Designing a nanobody against a bacterial Trm112 family protein

How does a binder hold a surface that is both greasy and polar? This site on a bacterial Trm112 family protein combines a short, leucine-rich helix with loops bearing hydrophobic and charged side chains. A nanobody has to cover the greasy parts without burying charges or backbone groups that then lack a partner. Every structure and binding outcome here comes from computation, and none has been measured.

Target sequence: MSGLNPELLEILVCPDTRRSLKLADASLVERVNQFIRSGKVTNRGGQKVTEPVDGGLTPEGSGPQLFYPIREEIPVLLVEEGISLESLKD

Starting nanobody: EVQLVESGGGLVRAGGSLRLSCAASLRSFSFGIRASGWFRQDPGKEREFVAAINMDNGRTSYPDSVKGRFTISKDNARNAVYLQMNNLKPEDTAVYYCAVLAFDSVRRKLSQYWGQGTQVTVSS

This is the structural model for those sequences.
């Protein structure tokens, strides 16, 4: 993720739950991308996610397990763009 | 677009204080500053994170090198962020840059903007 400073990204809060956000690690990003490539991801706005992500932001702590995509250095922090990690199941 | 102007730099003796300011000019009401921060850089060295603040809830973050000495604060009405620097040391000498993450609600795009920098020099 070139361009955006991680320290600025990580100070942000989840638009749904207001929890602090962390950058997703590489293994989580790859897991999300595996589901995206399999055509198995629908975001909370009801849109099918068909393009792999370059990274993501996840809320810390307990509560809904969400993933907000980052593509081309641009995170979209809207509730409807979030991906429920609990929905990523076989 | 967002334009950032830093001010408040200068020459100060070790142990002294300075207050930096960063004012944001927004071209459209659709832009909102979501996060702001300060970074610094000596010639020939990598840019170093100094402070960040969440513009919505005021949560802050600092590296250990400045924690307890520097305080970031905000004024949402003026789209401004400040850095209070106390107990300054010669190693704090650097060009200080303001940076923001701004969200354009019409384009649904979060972008990072930088100021031009302000020099802080701490003499022993």
């Amino acid at each position: 993720m070139s361009g955006l400073n991680p320290e600025l990204l990580e100070i942000l809060v989840c638009p749904d739950t207001r929890r602090s956000l962390k950058l997703a690690d590489a293994s989580l990003v790859e897991r999300v991308n595996q589901f995206i490539r399999s055509g198995k991801v629908t975001n909370r706005g009801g849109q099918k996610v068909t393009e792999p992500v370059d990274g993501g932001l996840t809320p810390e702590g307990s509560g809904p397990q969400l993933f907000y995509p980052i593509r081309e250095e641009i995170p979209v922090l809207l509730v409807e763009e979030g991906i429920s990690l609990e929905s990523l199941k076989d | 677009e967002v334009q950032l102007v830093e001010s408040g730099g200068g020459l100060v003796r070790a142990g002294g204080s300075l207050r930096l300011s960063c004012a944001a000019s927004l071209r459209s009401f659709s832009f909102g500053i979501r996060a702001s921060g300060w970074f610094r850089q000596d010639p020939g060295k990598e840019r170093e994170f100094v402070a960040a603040i969440n513009m919505d809830n005021g949560r802050t973050s600092y590296p250990d090198s400045v924690k307890g000495r520097f305080t970031i604060s905000k004024d949402n009405a003026r789209n401004a962020v400040y850095l209070q620097m106390n107990n300054l040391k010669p190693e704090d000498t650097a060009v200080y840059y303001c940076a923001v993450l701004a969200f354009d609600s019409v384009r649904r795009k979060l972008s990072q903007y930088w100021g031009q920098g302000t020099q802080v020099t701490v003499s022993s």

Numbering runs sequentially along each chain, with no antibody scheme. At the start, the binder's framework residues F39, F49 and W114 rest against the target's N5, E7 and L8. CDR2 surrounds target I11, while CDR3 reaches target residues G3 to N5, L8, L9, L78 and E80. All substitutions are in the binder, and each mutant is made from and compared with the incumbent, the best design so far.

1. How would you describe the predicted impact of A52Y+R108Y on binding? Negative, most likely. In the incumbent, A52 of CDR2 lies against target I11, while R108 of CDR3 leans on target L78 and forms a salt bridge with E80. The mutant cannot be placed reliably. Tyrosine may crowd the space alanine occupied, but the two substitutions cannot be judged separately.

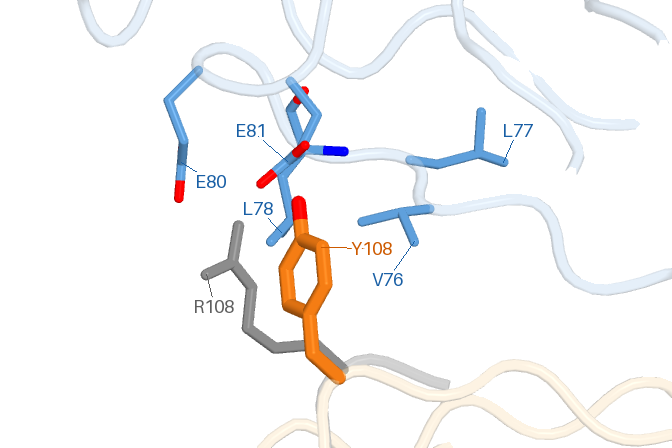
R108Y laid onto the earlier pose near target L78 and E80, with the old side chain gray, the new one orange and target residues blue. In every panel, a dashed line is a polar contact in that particular model; the text counts only contacts that most of the models share.

2. Does S36A+R108G outperform the incumbent in predicted binding? No, they perform alike. Position 36 in CDR1 only grazes target L8, as serine or alanine. Glycine at 108 gives up both the contact with target L78 and the salt bridge to E80, which suggests that these are dispensable. The starting design stays.

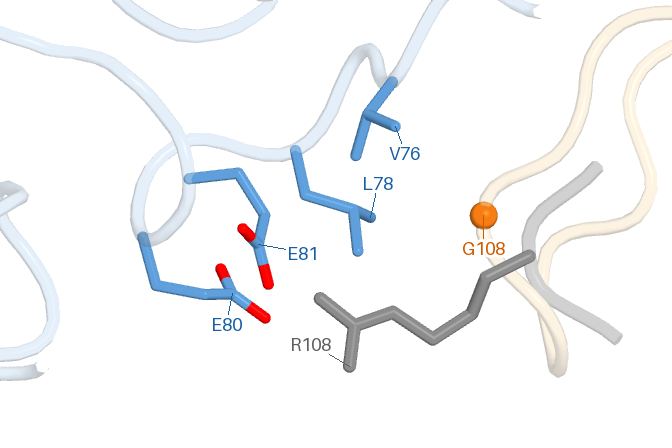
R108G beside target V76, L78, E80 and E81.

3. Should you prioritize L101N+V106R+S111H? No, predicted binding falls. Of these CDR3 residues, only L101 holds the target steadily, against L8 and L9. The mutant has no dependable pose. Putting a polar amide against leucines is a plausible cost, though the other substitutions may contribute.

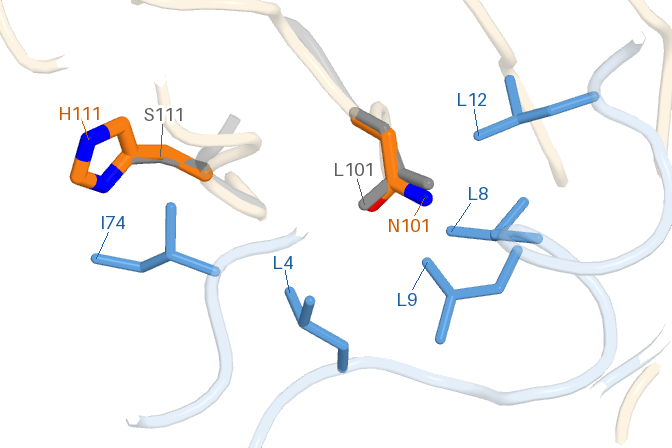
L101N and S111H laid onto the earlier pose near target L8, L9, L12 and I74.

4. What is L101N+R108G expected to do to binding? Weaken it, most likely. The incumbent uses these side chains to reach target L8, L9, L78 and E80, and without them the pose is uncertain. Since R108G was tolerated in mutant 2, suspicion falls on L101N, at least in this version of CDR3.

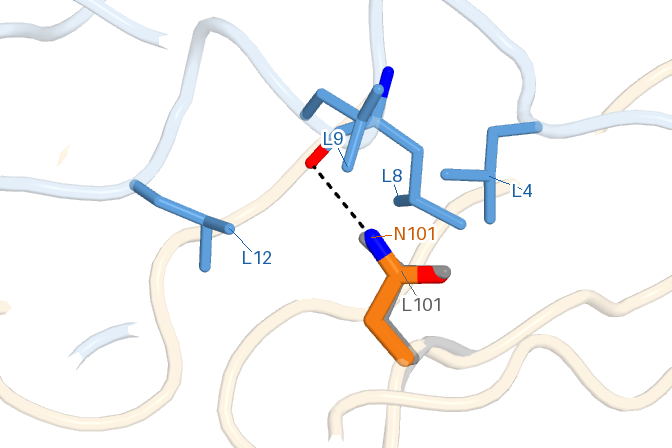
L101N beside target L4, L8, L9 and L12.

5. Is N54T+R59W predicted to beat the incumbent? No, it underperforms. In CDR2, N54 hydrogen-bonds to the backbone of target I11 and R59 to that of E10 and I11, and both lie against I11. No trustworthy pose emerges for the mutant. A shorter threonine and a rigid tryptophan may be unable to reproduce those bonds.

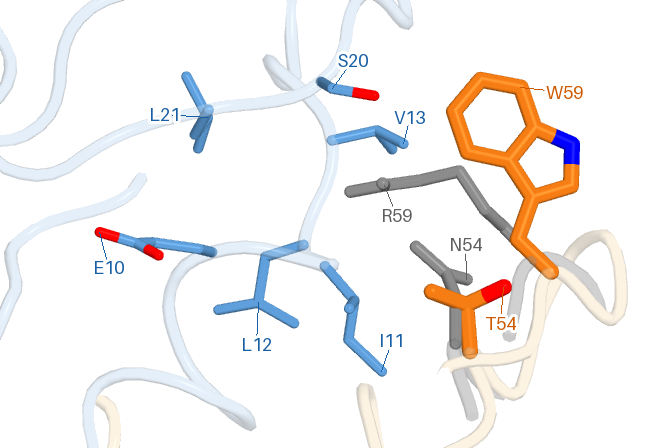
N54T and R59W near target E10, I11, V13 and S20.

6. Does S36A+Q112E deserve priority? Not particularly, as predicted binding is about unchanged. Q112 in CDR3 hydrogen-bonds to the target's G3 backbone and to both the backbone and side chain of N5. Glutamate keeps the N5 backbone bond and the contact with L4, while A36 still skims L8. Binder A35 gains target L12 as W114 loses N5, so the changes may offset each other. Neither substitution is kept.

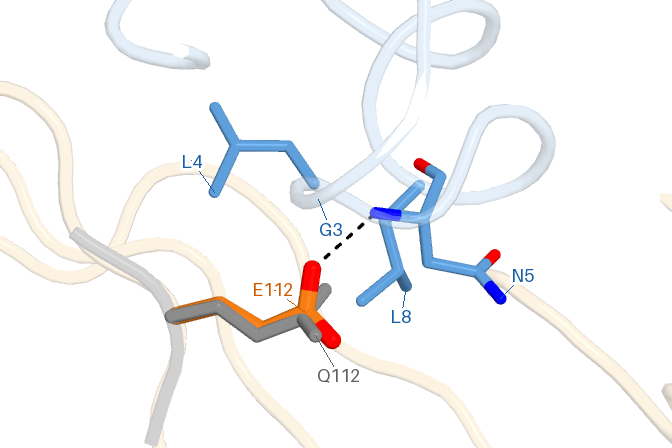
Q112E beside target G3, L4, N5 and L8.

7. How would you describe the predicted impact of R107T+R108G? Strongly positive, most likely. R107 had no steady contact, and threonine merely brushes target V76 and L78. The larger change is in the main chain: G108 now makes a backbone-to-backbone hydrogen bond with target L77, and binder L110 does so with P75. Binder F103 also settles against L77. Shedding these arginines may let CDR3 lie along the target loop like a neighbouring strand. R108G did not achieve this in mutant 2, so R107T seems to matter, perhaps only in combination. This becomes the incumbent.

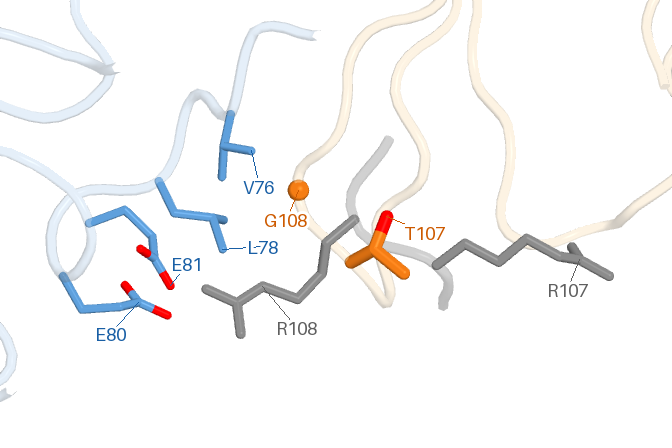
R107T and R108G beside target V76, L78, E80 and E81.

8. Does F31L+L101N+V106R outperform the new incumbent in predicted binding? Yes, it does. Positions 31 in CDR1 and 106 in CDR3 have no steady contact before or after. At 101, leucine's contacts with target L8, L9 and L12 give way to an asparagine hydrogen bond with the L8 backbone. Binder A35 and L110 pick up L12, while N54 loses its packing with I11 and Q112 with L4. L101N appeared in losing mutants 3 and 4, so the rearranged CDR3 may be what accommodates it, though no substitution here is isolated. All three are carried forward.

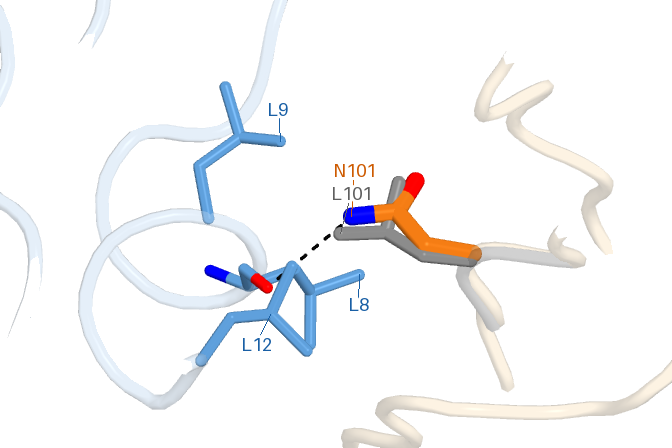
L101N beside target L8, L9 and L12.

9. Should N57W+T60F go to the front of the queue? No, binding is predicted to fall. In CDR2, N57 only skims target V13, whereas tryptophan lies against V13 and R18. Position 60 stays marginal to target I11, and binder A35 gains L8. These added contacts do not explain the loss, and they show why more contact need not mean a better design.

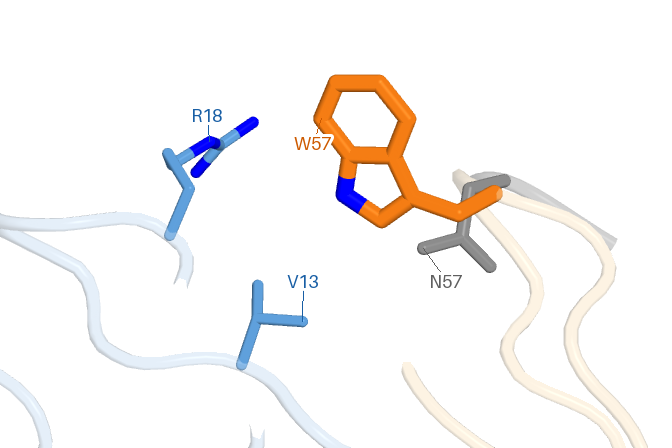
N57W beside target V13 and R18.

10. What is the expected effect of A52W+G108D on binding? Strongly negative. A52 sits just off target E7, L8 and I11, and G108 pairs with the L77 backbone. The mutant cannot be positioned with confidence. As with tyrosine in mutant 1, a large ring at 52 may not fit, and aspartate could also disturb the close approach at 108.

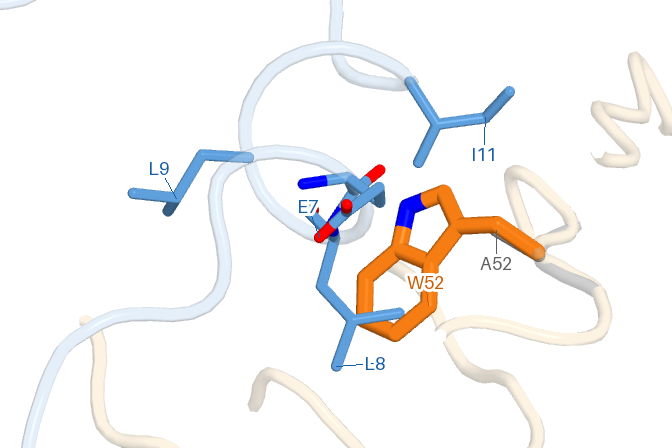
A52W laid onto the earlier pose near target E7, L8, L9 and I11.

11. Is N57D+L110F predicted to bind better than the incumbent? No, it underperforms badly. N57 is peripheral, near target V13, but L110 nestles among L12, P75 and L77 while bonding to the P75 backbone. The mutant's pose is unreliable. Phenylalanine may be too bulky for that niche, although the new charge at 57 could share the blame.

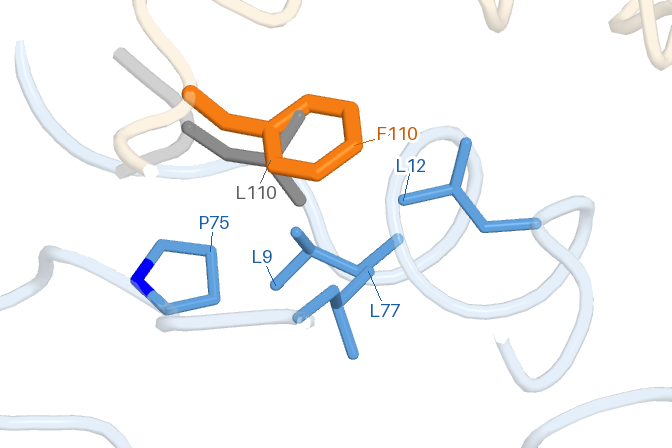
L110F beside target L9, L12, P75 and L77.

12. Is I53L+N57D worth prioritizing? No, predicted binding drops. Position 53 in CDR2 grazes target I11 either way, aspartate at 57 loses the faint contact with V13, and binder R59 loses its bond to the E10 backbone. Small changes here may shift the CDR2 loop. The milder loss than in mutant 11, which shares N57D, suggests that L110F did harm there.

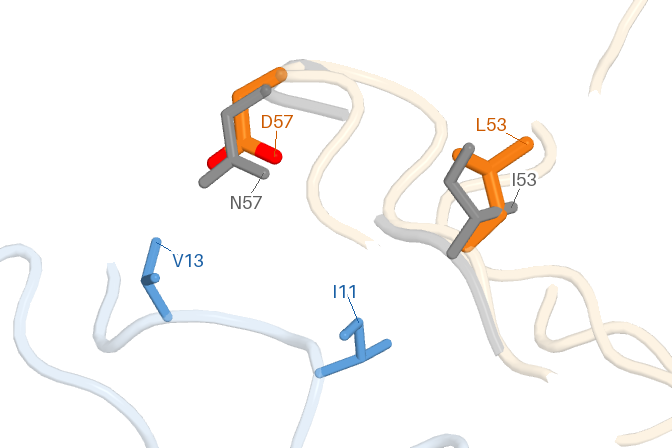
I53L and N57D near target I11 and V13.

13. How would you describe the predicted impact of F103L+T107S+G108A? Strongly negative, most likely. Leucine at 103 loses phenylalanine's contact with target L77, and serine at 107 brushes only V76. A108 keeps the L77 backbone bond and adds contact with L78, and binder A52 gains I11. However, binder L110 loses target L12 and Q112 loses a hydrogen bond to N5. CDR3 may be seated less well, with no single culprit identifiable.

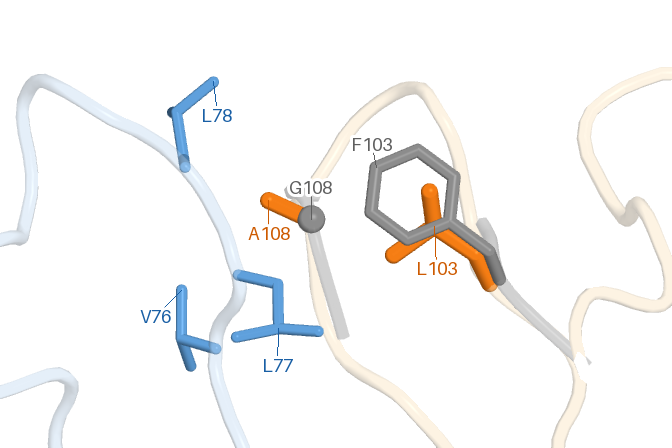
F103L and G108A beside target V76, L77 and L78.

14. Does N54D+G108A+K109F outperform the incumbent in the prediction? No, it falls far behind. N54 bonds to the target's I11 backbone, G108 to the L77 backbone, and K109 lies against I74. No convincing pose remains. Aspartate cannot donate a hydrogen bond as asparagine does, which may matter, but G108A also appeared in the preceding loss and K109F is untested alone.

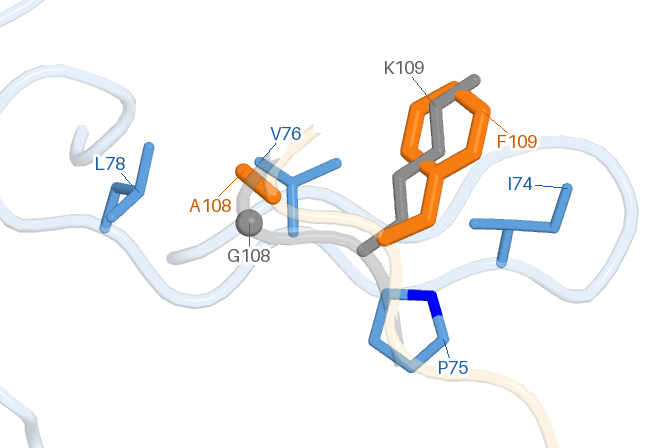
G108A and K109F beside target I74, P75, V76 and L78.

15. Should you prioritize T60D+F103Y? No, binding is expected to weaken. Tyrosine preserves the contact with target L77 and adds a hydrogen bond to its backbone, while position 60 remains on the fringe of I11. The contacts do not account for the decline. Stripping water from the new polar groups might cost more than the bond returns.

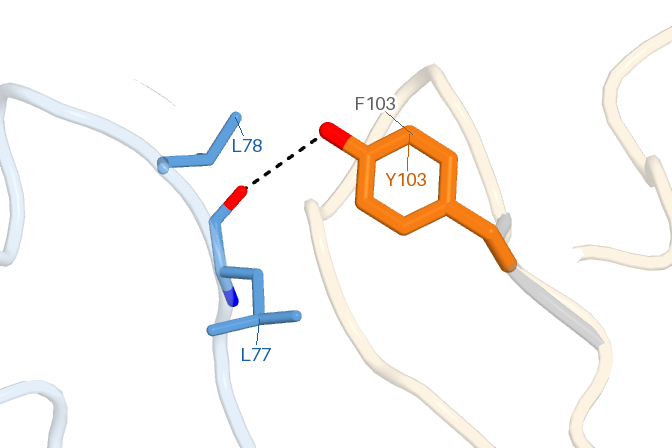
F103Y beside target L77 and L78.

16. What is G37I+I53L+T60A predicted to do to binding? Weaken it greatly. G37 in CDR1 lies just off target L8, and I53 and T60 just off I11. The mutant has no credible placement. A branched side chain replacing glycine could crowd the helix or strain the nanobody's fold, though I53L was also part of an earlier loss.

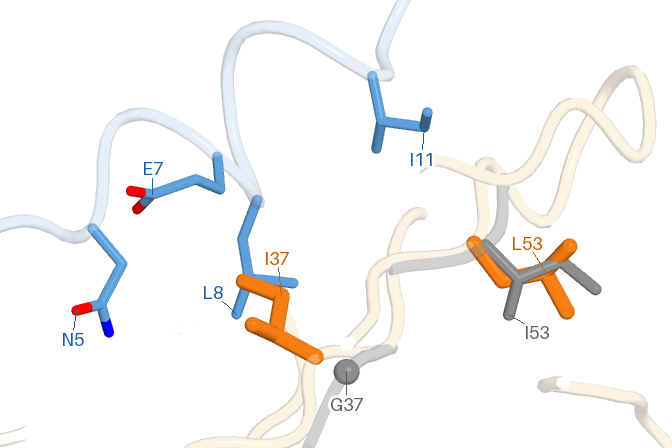
G37I and I53L laid onto the earlier pose near target N5, E7, L8 and I11.

17. Is R34Q+F103V predicted to outperform the incumbent? Yes, it is. Position 34 in CDR1 grazes target L12 before and after, and valine at 103 only brushes L77, where phenylalanine lay firmly. Elsewhere, binder D56 gains a salt bridge with target R18 and A52 gains I11. Binder L110 trades L12 and L77 for L9, and Q112 loses its G3 bond. The gain may come from the whole binder resettling, and neither substitution can be credited alone. Both are kept.

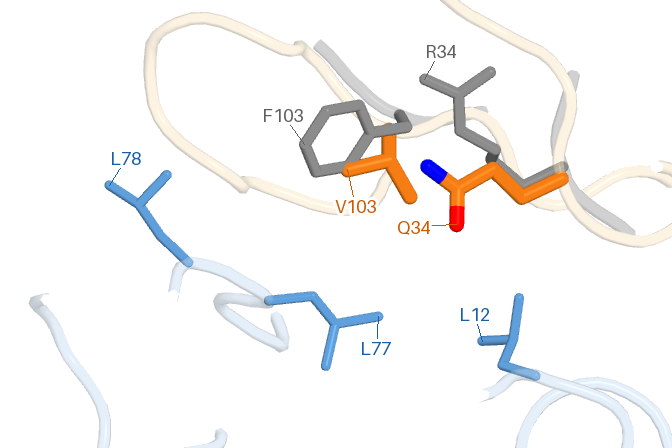
R34Q and F103V near target L12, L77 and L78.

That mutant is the best design overall. It carries F31L+R34Q+L101N+F103V+V106R+R107T+R108G, has a confidently modelled interface, and is predicted to bind far better than the start.

Final nanobody: EVQLVESGGGLVRAGGSLRLSCAASLRSFSLGIQASGWFRQDPGKEREFVAAINMDNGRTSYPDSVKGRFTISKDNARNAVYLQMNNLKPEDTAVYYCAVNAVDSRTGKLSQYWGQGTQVTVSS

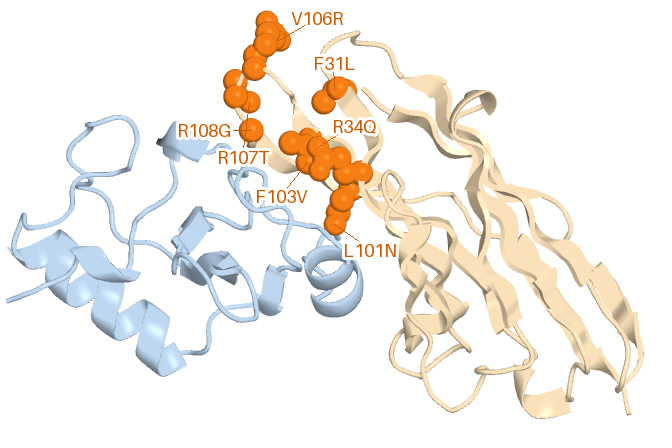
The whole final complex, with the target pale blue, the binder pale orange and side chains that differ from the start as orange spheres.

So what does this target want? The predictions favor a CDR3 whose backbone pairs with target P75 and L77. That arrangement appears with threonine at binder position 107 and glycine at 108, with K109 against target I74 and L110 against L9 and P75. Once it is in place, asparagine at 101 can bond to the target's L8 backbone, and valine suffices at 103.

Around the target's helix and its flanking residues, the predictions favor framework aromatics F39, F49 and W114 covering N5, E7 and L8, and small A35 and A52 against L8, L12 and I11. Polar CDR2 side chains complete the interface: N54 donates to the target's I11 backbone, R59 bonds to the E10 backbone and S20, and D56 pairs with R18.

The predictions discourage bulk at binder positions 37, 52 and 110, replacing N54 or R59, aspartate or tryptophan at 57, and giving up G108 once the backbones have paired. Each warning rests on combined substitutions, so treat it as a lead to test. Overall, close fit and satisfied backbone groups are favored over simply adding contacts.